# A nanobody against ribonuclease P protein component 2

The target is ribonuclease P protein component 2 from Candidatus Woesearchaeota archaeon.

Target sequence: MKPLLPSLRERKRYLVYEIISNGPIQDTKTVSKTFWSAFNRYLGELGCSQAGIMILEDKYNKQNQRGVIRVNNKFVDKIIANLALIDNIDNQKTIVNTVGVSGTLKKAQGKYIAA

Starting nanobody, numbered sequentially along the chain: QVQLVESGGGLVQAGGSLRLSCAASGLTSNILMVGWFRQAPGKEREFVAAILSDGDTLYADSVKGRFTISRDNSKNTQYLQMNSLKPEDTAVYYCAALSRGSGGNYGTYFYWGQGTQVTVSS

Co-folded model of the target and the binder:
């Protein structure tokens, strides 16, 4: 008996998002709570589990408001679409744009967050 | 150039039905979802419904169970069937498409239609 199901070994992608807002958004817990609320509303508990979503709060860059979400490759487009529907974080109007997607965290950070 | 043209709006009594259509032209292969937003007077535009590229559908809680989104890919047209309409559904309804870039310019962008008025009288 294998210890892992094939779906647990599916390729992961590192999605870099950007929060565009008039004022700063620096509370990573509020960002994550908002994202999880959006994901649960549109994907449901099963969909979120299948998507393998991990919000990497420690990788949030407060200066450019960019962060990283790890997600199953098959769900990247759904996460991009769900993020695009978020229009308010921390009582500020926002646009949540996807800047890029990479196969490794190192590439995601070097290519999209350091810039 | 991308164009989205809504039709099917009008005046209907509460409890009635309407079907909105959105004809699209100029769309690229990078469209992630198509759908509908609405804006009531004095309120901000809000999400209503969408179809993702894989056919999965999304609905705002306020319309779930009453509205159904669909598409006909052969006609590049999407539809919003609105049943059990309420006065609070009164708004301008906008067709929308979410695109993402490719290559080195990955950012996302919404295209918007001109809007069609839906008025639900009590």

All structures and changes in binding described here are computed predictions, not measurements.

## 1. Positions 32 and 99

The first mutant combines L to Y at position 32 with S to A at position 99, and gives a predicted loss. The tyrosine rests against target D77 and I80 as the leucine does, while neither residue at 99 steadily contacts the target. Binder R100 loses its salt bridge to target D77, perhaps because one of the replacements shifts the CDR3 loop. The starting design remains the parent sequence.

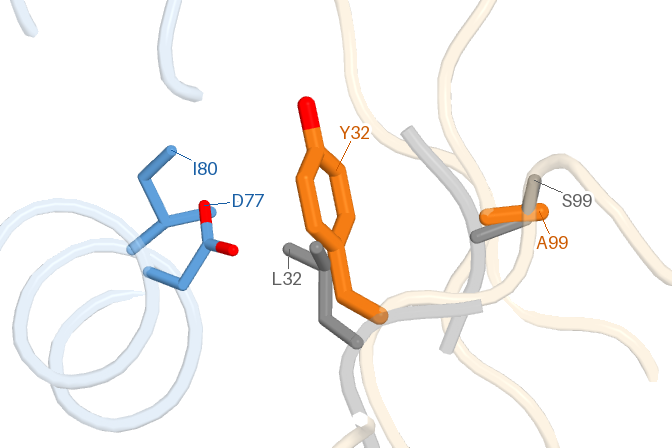
L to Y at position 32 and S to A at position 99, with old side chains gray, new ones orange, and target D77 and I80 blue. Here and below, any dashes link polar atoms that lie close in one sampled model; the discussion ignores those that don't recur across predictions.

## 2. Position 52

L to S at position 52, in CDR2, brings a predicted loss. Leucine lies against target K78, whereas the small, polar serine only grazes target Y42. Binder D54 picks up contact with K78, and binder L58 and Y59 reach target R41, but framework F37 and F47 lose target L85 and Y42, respectively. The new contacts apparently cannot make up for the lost hydrophobic ones.

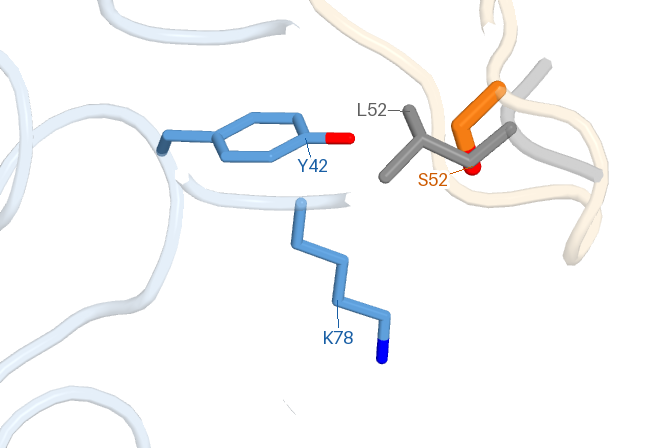
L to S at position 52, with target Y42 and K78.

## 3. Positions 30 and 107

Together, N to D at position 30 and G to Y at position 107 produce a predicted gain. Position 30 has no lasting target contact in either form. In CDR3, glycine only skims the target strand from N97 to V99, while tyrosine hydrogen-bonds to N97 and leans on V99. Binder T108 moves its hydrogen bonding from N97 to the backbone of target T98. The tyrosine is the likelier contributor, although the pair is tested together. Both replacements enter the parent sequence.

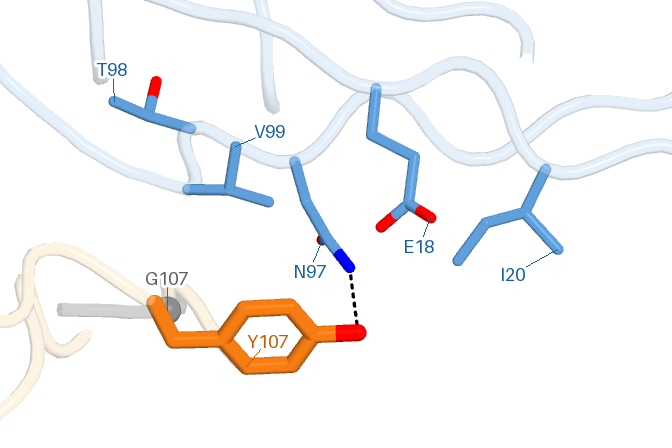
G to Y at position 107, with target E18, I20, N97, T98 and V99.

## 4. Positions 54 and 106

Pairing D to Y at position 54 with Y to F at position 106 leads to a predicted loss. Without its negative charge, position 54 forfeits the salt bridge to target K78 and merely brushes target D77. Binder F106 keeps target T98, G100 and V101, but loses I80 and a backbone hydrogen bond with V99. Either replacement could be responsible.

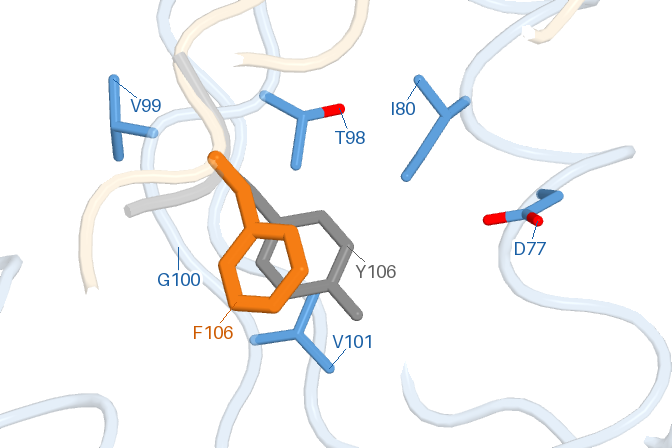
Y to F at position 106, with target D77, I80 and T98 through V101.

## 5. Position 107

Y to I at position 107 is a predicted loss. The hydrogen bond to target N97 and the contact with V99 give way to a faint touch on T98. Binder T108 gains a bond to N97 but loses its backbone pairing with T98. A short, branched side chain seems a poorer match for this strand.

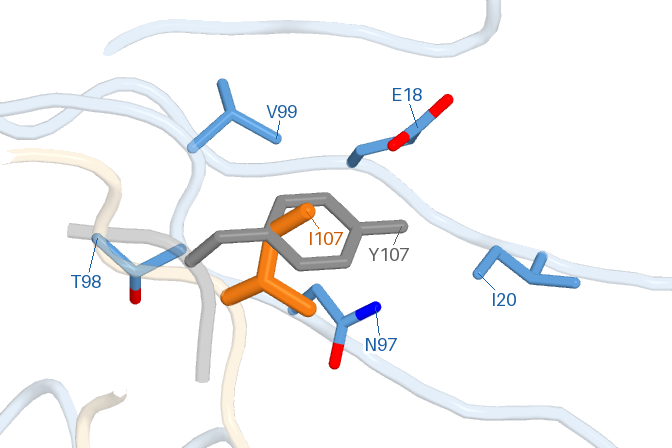
Y to I at position 107, beside target N97, T98 and V99.

## 6. Position 107

With Y to F at position 107, the result is a predicted loss. Only the hydroxyl is removed, yet the ring leaves target V99 and sits against N97 without hydrogen bonding. Binder Y106 also loses target I80, and binder T108 its backbone pairing with target T98. The hydroxyl may help position the ring and the surrounding loop.

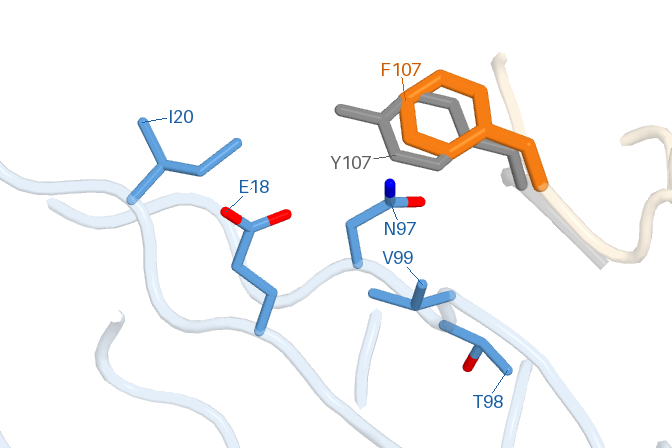
Y to F at position 107, near target N97, T98 and V99.

## 7. Positions 54 and 106

This mutant carries D to T at position 54 and Y to R at position 106, and shows a predicted loss. Neutral threonine cannot keep the salt bridge to target K78. Arginine makes only glancing contacts in place of tyrosine's fit against target I80, T98, G100 and V101. Binder L52 gains target A81, apparently too little to compensate. The two replacements' effects cannot be separated.

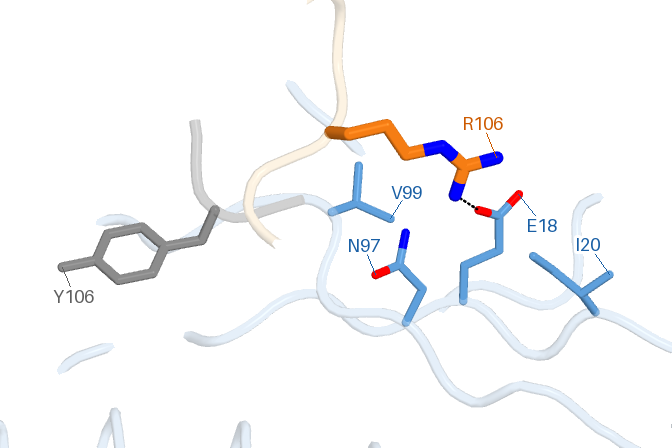
Y to R at position 106, with the old binder overlaid on the new pose beside target E18, I20, N97 and V99.

## 8. Positions 59 and 98

Y to F at position 59 plus L to T at position 98 causes a large predicted loss. In the parent sequence, Y59 scarcely reaches target Y42, while L98 nestles against A81 and A84 on a target helix. The mutant cannot be placed reliably on the target, so its contacts are unknown. A smaller, more polar residue facing those alanines is a plausible cause.

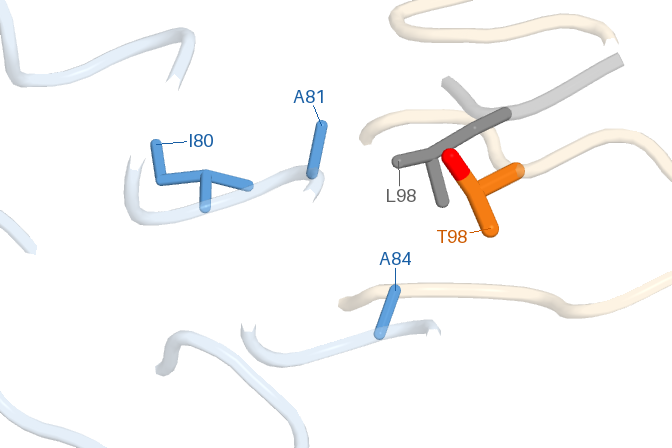
L to T at position 98, with target I80, A81 and A84.

## 9. Position 98

On its own, L to I at position 98 yields a large predicted loss. Isoleucine loses target A81 and hardly reaches A84. Farther away, binder E44 loses its salt bridge to target K93, and binder T108 trades its bonds with target T98 for one with N97. The two side chains are hydrophobic isomers, so shape probably matters: isoleucine branches closer to the backbone.

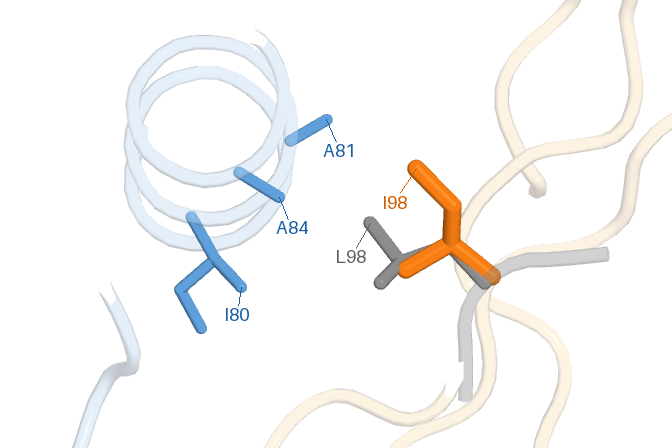
L to I at position 98, facing target I80, A81 and A84.

## 10. Positions 98 and 110

Combining L to R at position 98 with F to L at position 110 results in a large predicted loss. Both original residues touch target A84, and no trustworthy arrangement emerges for the mutant complex. A long, charged arginine probably suits this nonpolar patch poorly, though position 110 may contribute.

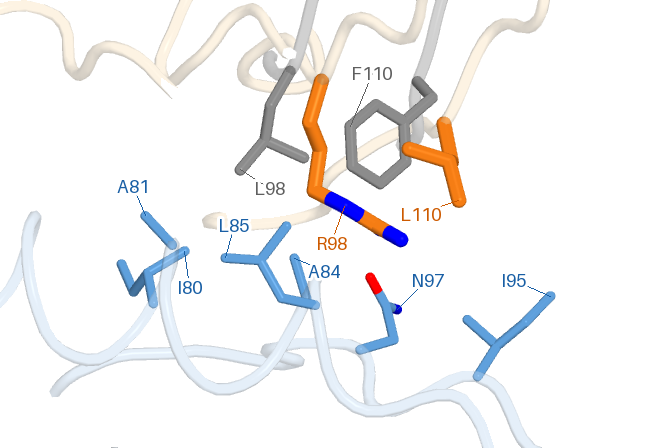
L to R at position 98 and F to L at position 110, with target I80, A81, A84 and L85.

## 11. Position 107

Y to M at position 107 registers a predicted loss. Methionine pairs its backbone with target T98 but reproduces neither the bond to N97 nor the contact with V99. Although binder T108 now bonds to N97, a flexible nonpolar chain appears to be no substitute for tyrosine's polar-tipped ring.

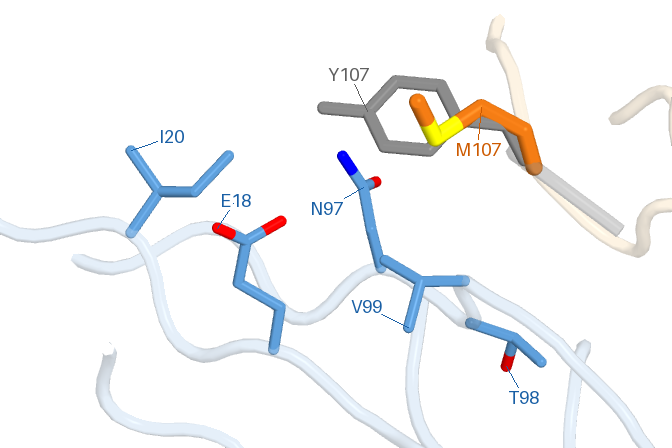
Y to M at position 107, alongside target N97, T98 and V99.

## 12. Position 58

L to Y at position 58, in CDR2, delivers a predicted gain. Tyrosine keeps leucine's contact with target Y42, extends to L85 and hydrogen-bonds to N82. It probably suits the site because the ring covers nonpolar surface while the hydroxyl finds a polar partner. This mutant becomes the parent sequence.

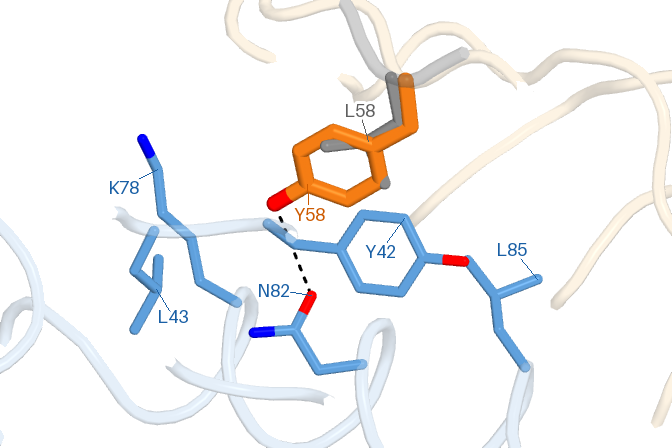
L to Y at position 58, with target Y42, L43, K78, N82 and L85.

## 13. Positions 32 and 108

L to I at position 32 with T to Q at position 108 leaves predicted binding about level. Isoleucine preserves the contacts with target D77 and I80. Glutamine still touches I80 and bonds to the backbone of target T98, but the backbone-to-backbone pairing gives way to a bond with target N97. Added contacts from binder R100 and Y106 bring no clear benefit, and neither replacement is kept.

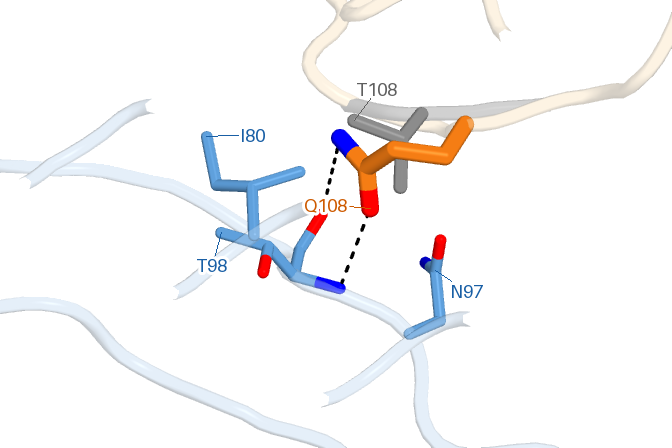
T to Q at position 108, with target I80, N97 and T98.

## 14. Positions 58 and 107

Y to L at position 58 and Y to G at position 107 together incur a large predicted loss. Leucine retains target Y42 but gives up L85 and N82, and glycine loses target V99. Undoing both tyrosines supports their joint value. In this parent sequence, binder Y107 no longer shows its bond to target N97, so that bond may not be its whole advantage.

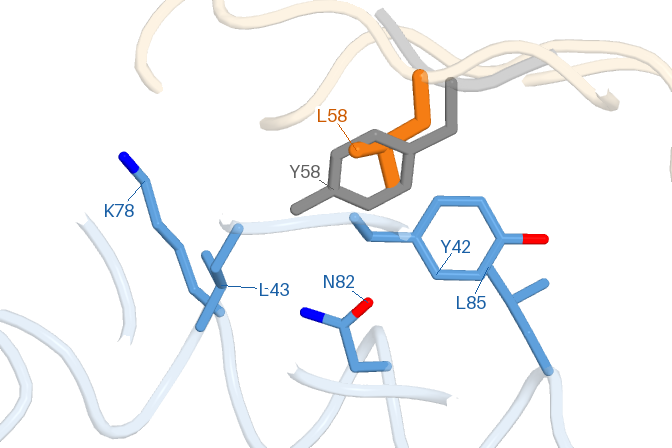
Y to L at position 58, near target Y42, N82 and L85.

## 15. Position 106

After Y to L at position 106, predicted binding is essentially unchanged. Either side chain meets target V101, and the backbone of binder G104 gains a hydrogen bond to target Y112. The ring seems dispensable here, which hints that losing binder D54 mattered in mutants 4 and 7. The parent sequence keeps tyrosine.

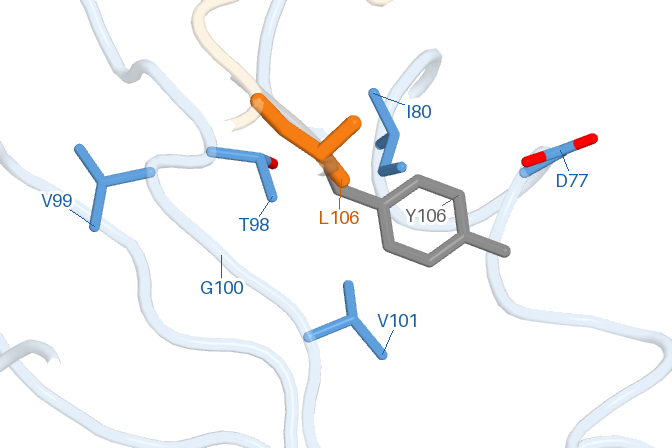
Y to L at position 106, with target I80 and T98 through V101.

## 16. Position 110

F to M at position 110 makes little difference to predicted binding. Contact with target A84 becomes marginal, suggesting that a close fit matters less here than at binder position 98. Phenylalanine stays.

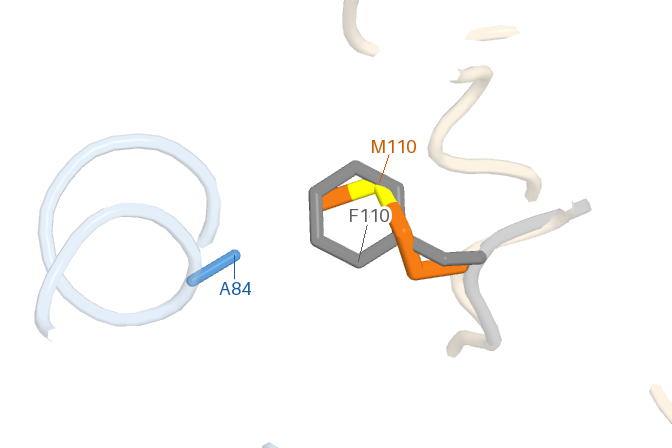
F to M at position 110, beside target A84.

## 17. Positions 32 and 108

L to I at position 32, now with T to S at position 108, gives a predicted gain, and both are kept. Isoleucine again meets target D77 and I80. Serine drops threonine's contact with I80 but preserves the hydrogen bonding to the backbone of target T98, while the backbone of binder Y59 gains a bond to target R41. Only position 108 differs from mutant 13, so serine is favored over glutamine, perhaps because it fits more easily against the strand. Whether isoleucine also helps is unresolved.

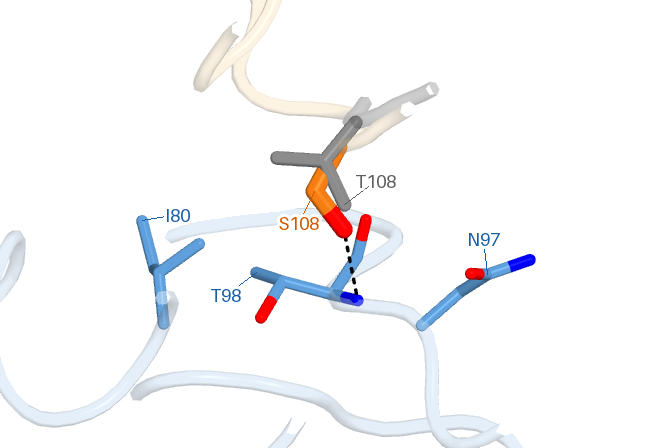
T to S at position 108, with target I80, N97 and T98.

## What this target wants from a binder

The best design carries D30, I32, Y58, Y107 and S108, and shows a large predicted gain over the start, with a confidently modelled interface.

Final sequence: QVQLVESGGGLVQAGGSLRLSCAASGLTSDIIMVGWFRQAPGKEREFVAAILSDGDTYYADSVKGRFTISRDNSKNTQYLQMNSLKPEDTAVYYCAALSRGSGGNYYSYFYWGQGTQVTVSS

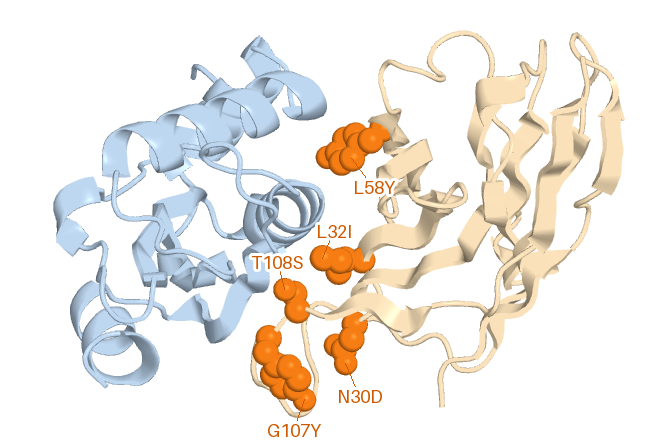
The final complex, with the target pale blue, the binder pale orange, and side chains that differ from the start as orange spheres.

Against the target's helices, the predictions favor well-fitted hydrophobic side chains: above all leucine at binder position 98 facing target I80, A81 and A84, and tyrosine at 58 spanning target Y42, N82 and L85. Around target K78, they favor keeping binder L52 and probably the acidic D54 and D56. Salt bridges from binder E44, D61 and R100 to target K93, R41 and D77 also appear in the final model, though none is tested directly.

Along the target strand, the predictions favor tyrosine at binder position 107 against V99, and serine at 108, tested alongside I32, bonding to the T98 backbone. Position 106 tolerates leucine, and 110 tolerates methionine.

The replacements to avoid, by these predictions, are isoleucine and probably polar or charged residues at 98, serine at 52, and purely nonpolar substitutes for tyrosine at 107. Removing the charge at 54 and placing tyrosine at 32 are also suspect, although each is seen only in combination with another replacement.